Q: The target is a plasmid stabilization protein from Methanosphaera.

Target sequence: MNYILQYTKHALKDLKKTKKKNLHDYNKLKEDLEKLRQNPYTSANINIKSSKCPRCKRMKSGTHRIIYYIHTTKPIIEIVMIIERKKNYRDF

Starting antibody Fv: VH: EVQLVQSGAEVKKPGSSVKVSCKASGGSLRNFVISWVRQAPGQGLEWMGVIFPRYDYINYAQKFQGRVTITADESTSTAYMELSSLRSEDTAVYYCARQDLSGNYVWYWGQGTLVTVSS VL: NFMLTQPHSVSESPGKTVTISCTRSSGSISGGHVQWYQQRPGSAPTTVIYEDSKRPSGVPDRFSGSIDSSSNSASLTISGLKTEDEADYYCQSFDPKLLHEVFGGGTKLTVL

Predicted complex (target, then binder):
Amino acid sequence: MNYILQYTKHALKDLKKTKKKNLHDYNKLKEDLEKLRQNPYTSANINIKSSKCPRCKRMKSGTHRIIYYIHTTKPIIEIVMIIERKKNYRDF
Amino acid sequence: EVQLVQSGAEVKKPGSSVKVSCKASGGSLRNFVISWVRQAPGQGLEWMGVIFPRYDYINYAQKFQGRVTITADESTSTAYMELSSLRSEDTAVYYCARQDLSGNYVWYWGQGTLVTVSS
Amino acid sequence: NFMLTQPHSVSESPGKTVTISCTRSSGSISGGHVQWYQQRPGSAPTTVIYEDSKRPSGVPDRFSGSIDSSSNSASLTISGLKTEDEADYYCQSFDPKLLHEVFGGGTKLTVL
């Protein structure tokens, strides 16, 4: 499989922030994003209910969570945000 | 309203190649998704592949892998489909179809290009 | 991968209602959105239904689409049939595992 990763402005900022703060975490995110891009359906992913993104899914990437949406008519995965679990817990 | 205008009909010999053009007016190709679909005489629609110019993303149907090349030229707002090693069973009308990358997922079809492969 | 199966032909009288089925061979019909295209002889296809049940601007509301999970199928329903509805109709869905589009075999609608 070979999906397109499309990033929101928020997700791009999250990635840049992580790269500057901790390159090891950034490299782990990049590896997991590539796995997601190749096949979004092979991972144990959690459907989340959020008023901001009712059809979003969540996957673990080290101490981070990748929040994403899989399109149903195009080979696009939208990366909505990347959060540190402990710091962004109550925004959802 | 966005229009798709395809190149004219072609007659080709077996073993040759054909390159069909699809010009999109009314916007940048970066905002479009272009699919290629063919229809042999009296037959149904057959998907050949897709290009997302914004992402340099191209995907082909397995049947055409290795024979089809889909490209886009953003400066002329034109997508191309080239099919090589032509056979008589490649005789078909070739369509391009457009979706907007953002917005609804409606396909808008070009007028079609008849390619006839005969010896 | 999956196939979409349509009846080869259907017919009905003007003013009546017809339903064209589109059955998915494997995996759930709800696993991807279904589009419907109308193709008149000698013309390019046009979209009459997208995302299961939505109509593009300019498509009359007598065209409707639906999903039936129990039969693993989609349906195009045309009420108040007119002679200009005579055409071939194709269903289509995206295969997220192969990343390709799948078309049904097409249905010839005759209005008698």

A: Every structure and binding effect discussed here is computed, and none is measured.

Q: Numbering sequentially along the heavy chain (HC) and light chain (LC), is there a gain, a loss or no change from F to K at HC position 52?

A: A predicted loss. This puts a positive charge in place of an aromatic ring in CDR-H2. Neither version has a reliable pose on the target, so contacts cannot explain the result. The start remains the working design.

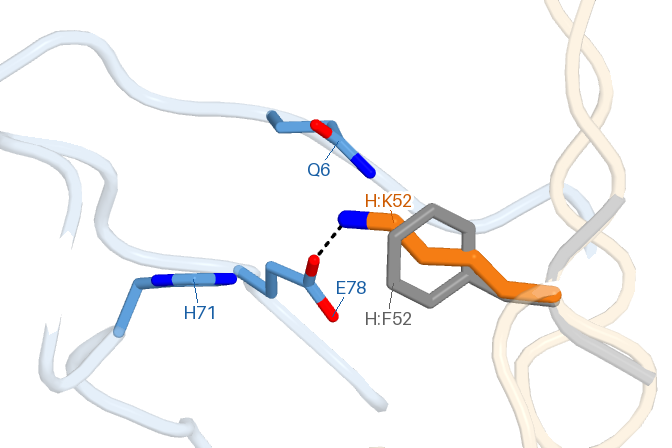
F to K at HC position 52 near target Q6, H71 and E78, with the old binder laid onto the new pose, the old side chain gray, the new one orange and target residues blue. Only one of the repeated predictions is pictured each time, with dashes for its possible hydrogen bonds; a bond that most other predictions lack is treated as absent in the text.

Q: Should I prioritize Y to A at HC position 55?

A: No, predicted binding falls. Alanine removes a ring and a hydroxyl from CDR-H2. That suggests the tyrosine is useful, though both poses are too uncertain to show how.

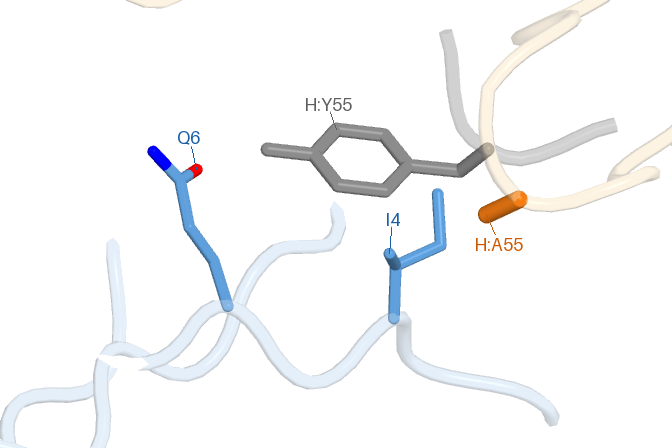
Y to A at HC position 55, with target I4 and Q6.

Q: Does F to Y at LC position 94 outperform the working design?

A: No, it is predicted to underperform. The substitution only adds a hydroxyl in CDR-L3, and without a dependable pose the cause is unclear.

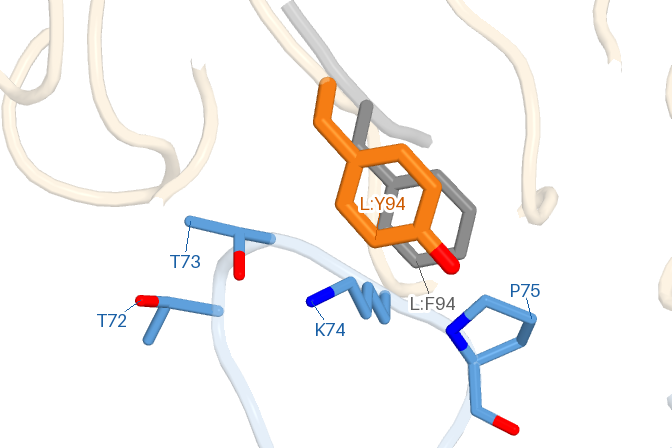
F to Y at LC position 94, with target T72 through P75.

Q: Does G to K at LC position 31 make binding tighter or looser?

A: Tighter, by prediction, and the binder now takes a confident pose. The new CDR-L1 lysine only grazes target T72, too little to explain the gain. Replacing a flexible glycine may steady the loop. LC K31 joins the working design.

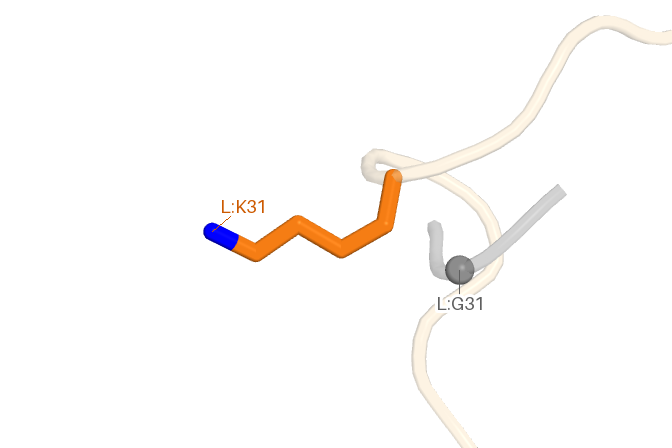
G to K at LC position 31, with no target residue close enough to draw.

Q: Gain, loss or no change from F to Y at LC position 94 together with L to G at LC position 99?

A: A large predicted loss, and the pose becomes uncertain. In the working design, LC F94 lies against target T72, T73, K74 and P75, while LC L99 covers target N2, Y3 and P75. Glycine removes a nonpolar side chain and may loosen CDR-L3, but this step cannot divide the blame between the substitutions.

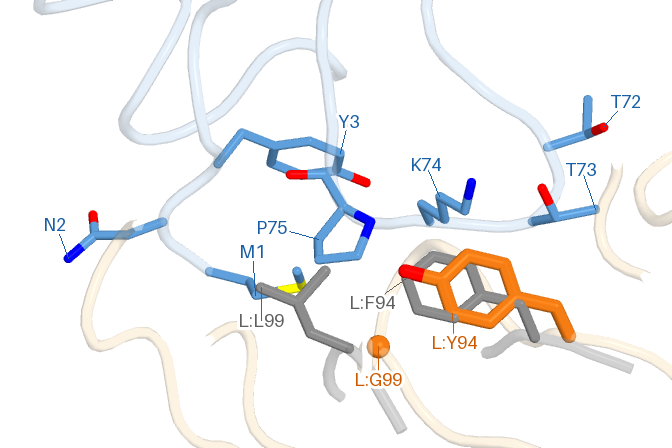
F to Y at LC position 94 and L to G at LC position 99, with target M1 through Y3 and T72 through P75.

Q: Is W to S at HC position 107 worth prioritizing?

A: Yes, predicted binding rises. Neither residue keeps a contact with the target, so the effect looks indirect, perhaps from CDR-H3 resettling without the bulky ring. HC V33 now rests against target K74, and HC Q99 hydrogen bonds to that lysine. Meanwhile, HC L101 loses its backbone hydrogen bond to target K74, and HC Y105 comes off target T73. HC S107 is carried forward.

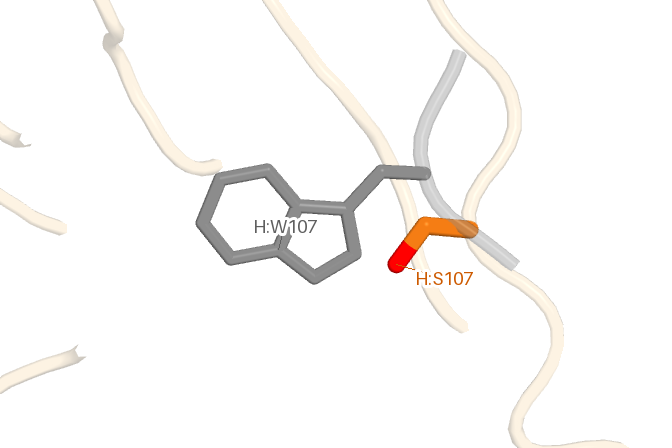
W to S at HC position 107, with no target residue close enough to draw.

Q: Does Y to F at HC position 55 outperform the working design?

A: No, it is predicted to do far worse. HC Y55 sits against target I4 and Q6 and hydrogen bonds to that glutamine. Phenylalanine keeps the ring, yet no reliable pose remains, which suggests that the hydroxyl is an important anchor.

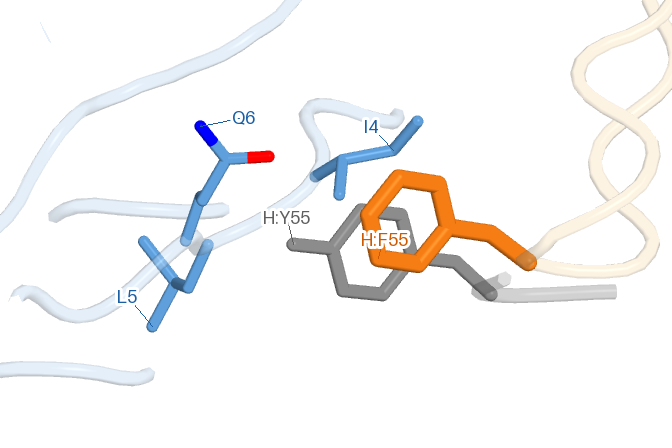
Y to F at HC position 55, with target I4, L5 and Q6.

Q: Tighter or looser with L to H at HC position 101?

A: Looser, in the prediction. This CDR-H3 residue keeps its backbone hydrogen bond to target Q6, and histidine adds another bond there. The HC D100 backbone also gains one to target K74. However, HC V33 and HC F52 lose their packing against that lysine, and HC Y57 loses its bond to the backbone of target N2. The new bonds apparently do not repay the disruption.

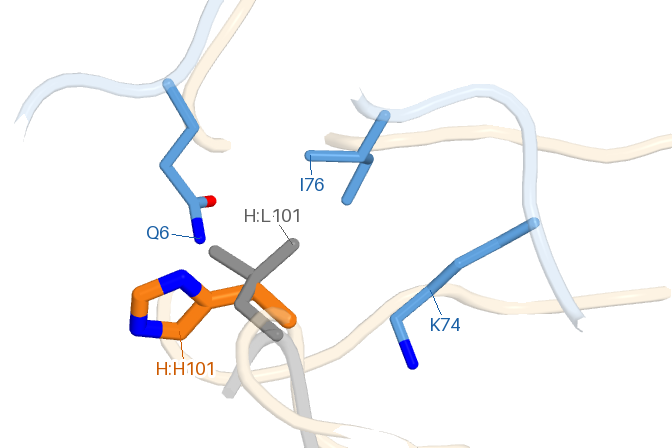
L to H at HC position 101, with target Q6, K74 and I76.

Q: Gain, loss or no change from H to P at LC position 33?

A: A predicted loss. LC H33, in CDR-L1, touches and hydrogen bonds to target T72. Proline cannot donate a hydrogen bond and meets target T73 instead. The pose shifts: HC L101 and HC Y105 gain contacts with target K74 and T73 respectively, while HC V33 leaves target K74 and HC F52 leaves target I4 and I76. The lost bond and the shift may both contribute.

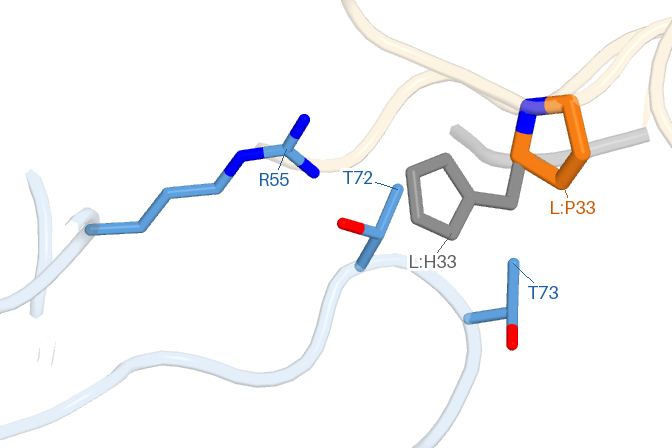
H to P at LC position 33, with target R55, T72 and T73.

Q: Should I prioritize F to L at HC position 52?

A: Yes, predicted binding rises sharply. Phenylalanine touches target I4, K74, P75 and I76, whereas leucine touches only I76. But CDR-H3 engages more: HC Q99 packs against target K74, the HC D100 backbone bonds to that lysine, and HC Y105 hydrogen bonds to target H71. HC Y57 gives up its bond to the target N2 backbone. A smaller, still nonpolar side chain may let the neighboring loop settle. HC L52 enters the working design.

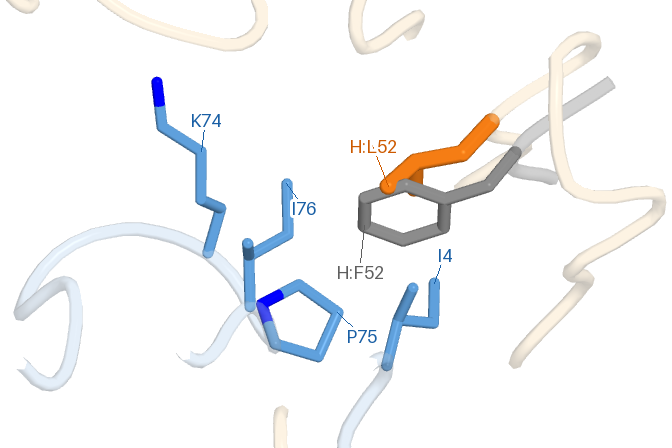
F to L at HC position 52, with target I4, K74, P75 and I76.

Q: Does F to V at LC position 94 outperform the working design?

A: No, predicted binding is far weaker and the pose is no longer dependable. Valine is nonpolar but probably too short to replace a ring that spans target T72 through P75.

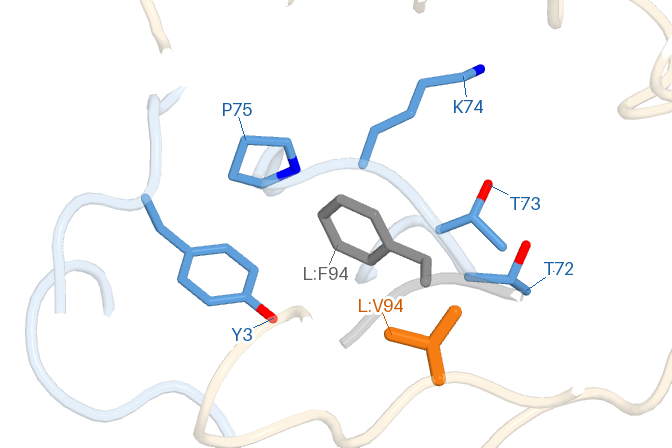
F to V at LC position 94, with target Y3 and T72 through P75.

Q: Does Y to F at HC position 57 tighten or loosen binding?

A: It is predicted to loosen it greatly. This CDR-H2 ring still meets target I4 and P75, but without the hydroxyl it no longer reaches target N2. HC L52 gains contact with target I4, while HC Y105 loses contact with target K74. These modest changes do not fully explain so large a drop.

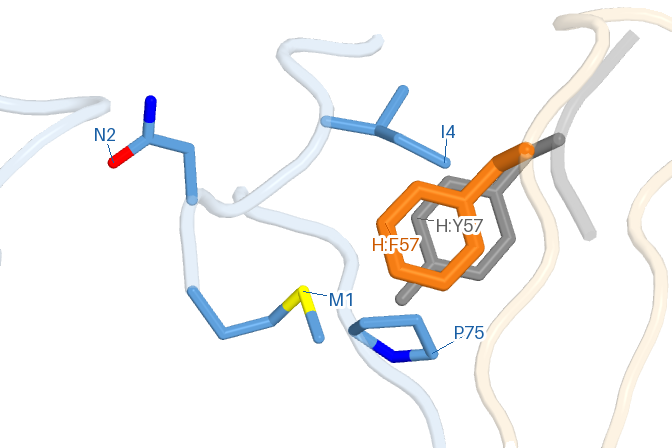
Y to F at HC position 57, with target M1, N2, I4 and P75.

Q: Gain, loss or no change from F to Y at LC position 94 on the current working design?

A: A predicted loss again. Tyrosine covers the same target stretch, T72 through P75, but HC Q99 stops packing against target K74, as does HC Y105 against target H71. The extra hydroxyl may disturb the fit of CDR-H3.

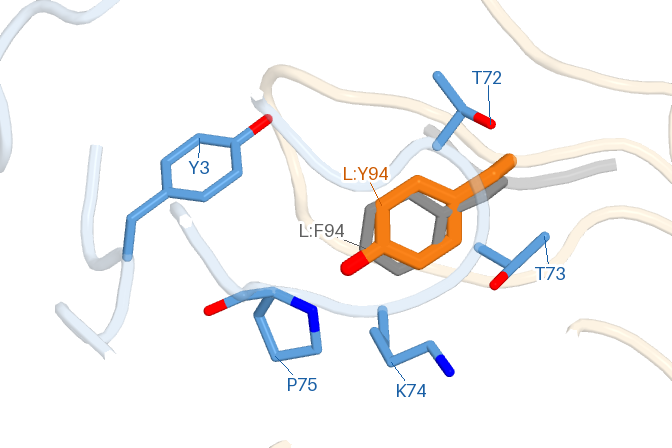
F to Y at LC position 94, with target Y3 and T72 through P75.

Q: Does F to Q at LC position 94 deserve priority?

A: No, predicted binding falls steeply, leaving no trustworthy pose. Flexible, polar glutamine presumably cannot supply the broad nonpolar face that phenylalanine lays against target T72 through P75.

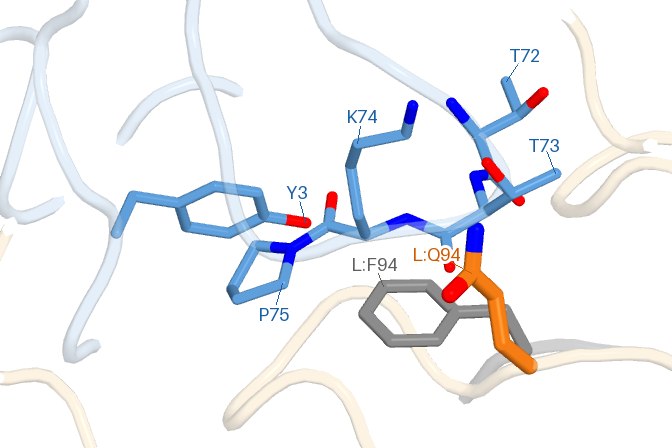
F to Q at LC position 94, with the variant laid onto the earlier design's pose beside target Y3 and T72 through P75.

Q: Does L to I at HC position 52, combined with Y to S at HC position 105, outperform the working design?

A: Yes, it is predicted to bind better. At HC position 52, contact moves from target I76 to P75. In CDR-H3, HC Y105 lies against target H71, T73 and K74 and hydrogen bonds to the histidine, while serine keeps only the T73 contact. The contacts do not explain the gain, and neither substitution can be credited alone. Both are carried forward.

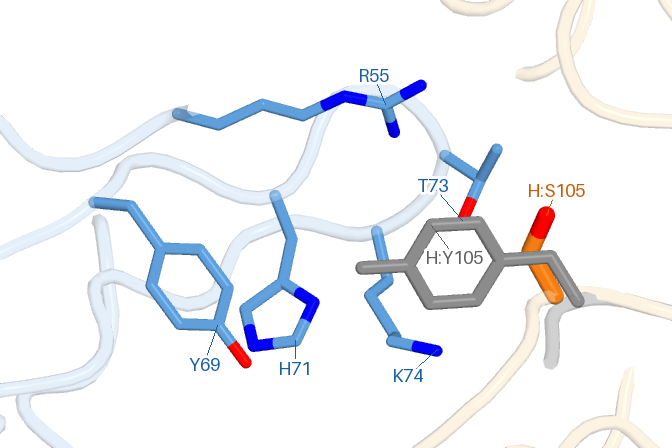
Y to S at HC position 105, with target R55, Y69, H71, T73 and K74.

Q: Tighter or looser with H to S at LC position 33?

A: Neither, as predicted binding is about the same. Histidine packs against target T72 and hydrogen bonds to it. Serine gives up the packing but bonds to both that threonine's side chain and its backbone, which may compensate. The working design keeps LC H33.

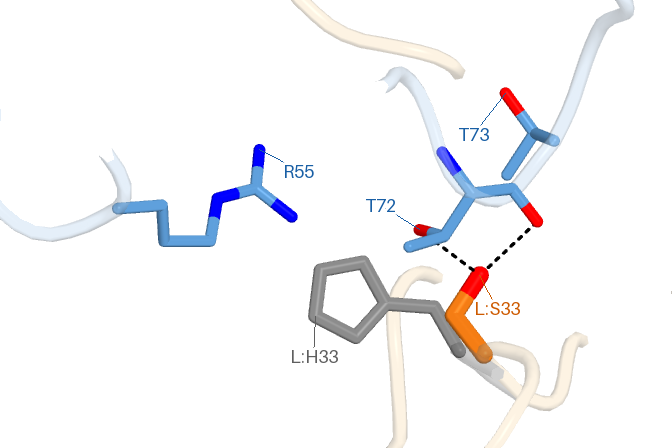
H to S at LC position 33, with target R55, T72 and T73.

Q: Which design ranks best overall?

A: The one with G to K at LC position 31, F to I at HC position 52, Y to S at HC position 105 and W to S at HC position 107. It is predicted to bind far better than the start, with a confidently modelled interface.

Its sequence: VH: EVQLVQSGAEVKKPGSSVKVSCKASGGSLRNFVISWVRQAPGQGLEWMGVIIPRYDYINYAQKFQGRVTITADESTSTAYMELSSLRSEDTAVYYCARQDLSGNSVSYWGQGTLVTVSS VL: NFMLTQPHSVSESPGKTVTISCTRSSGSISKGHVQWYQQRPGSAPTTVIYEDSKRPSGVPDRFSGSIDSSSNSASLTISGLKTEDEADYYCQSFDPKLLHEVFGGGTKLTVL

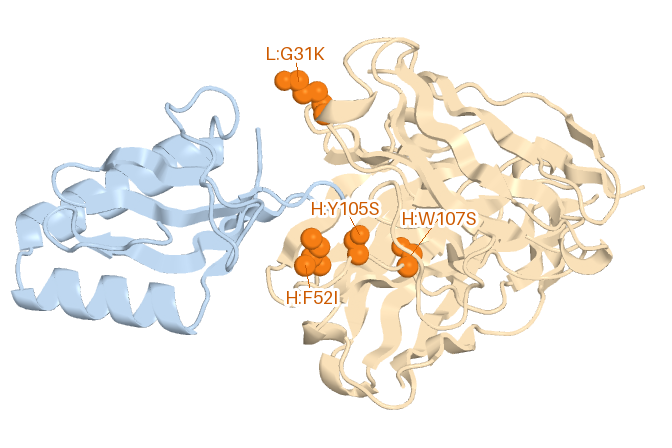
The whole final complex, with the target pale blue, the binder pale orange and side chains that differ from the start as orange spheres.

Q: What does this target want from a binder?

A: The predictions favor gripping two target stretches together, N2 through Q6 and T72 through P75. On the first, they favor tyrosines at HC positions 55 and 57, with rings against target I4 and hydroxyls intact. HC Y55, HC S102 and the HC L101 backbone hydrogen bond to target Q6. The LC P96 backbone bonds to target Y3, and nonpolar LC L99 bridges the stretches.

On the second, they favor phenylalanine at LC position 94 and a hydrogen bonding partner for target T72, histidine or serine, at LC position 33. HC V33, HC Q99 and the HC D100 backbone hold target K74. Around this core, they prefer a branched aliphatic residue at HC position 52, lysine at LC position 31 and serine at HC position 107. Serine at HC position 105 is supported only alongside HC I52.

The predictions argue against removing either CDR-H2 tyrosine's hydroxyl at HC positions 55 and 57, and against replacing LC F94, even with tyrosine. They also disfavor lysine at HC position 52, histidine at HC position 101 and proline at LC position 33.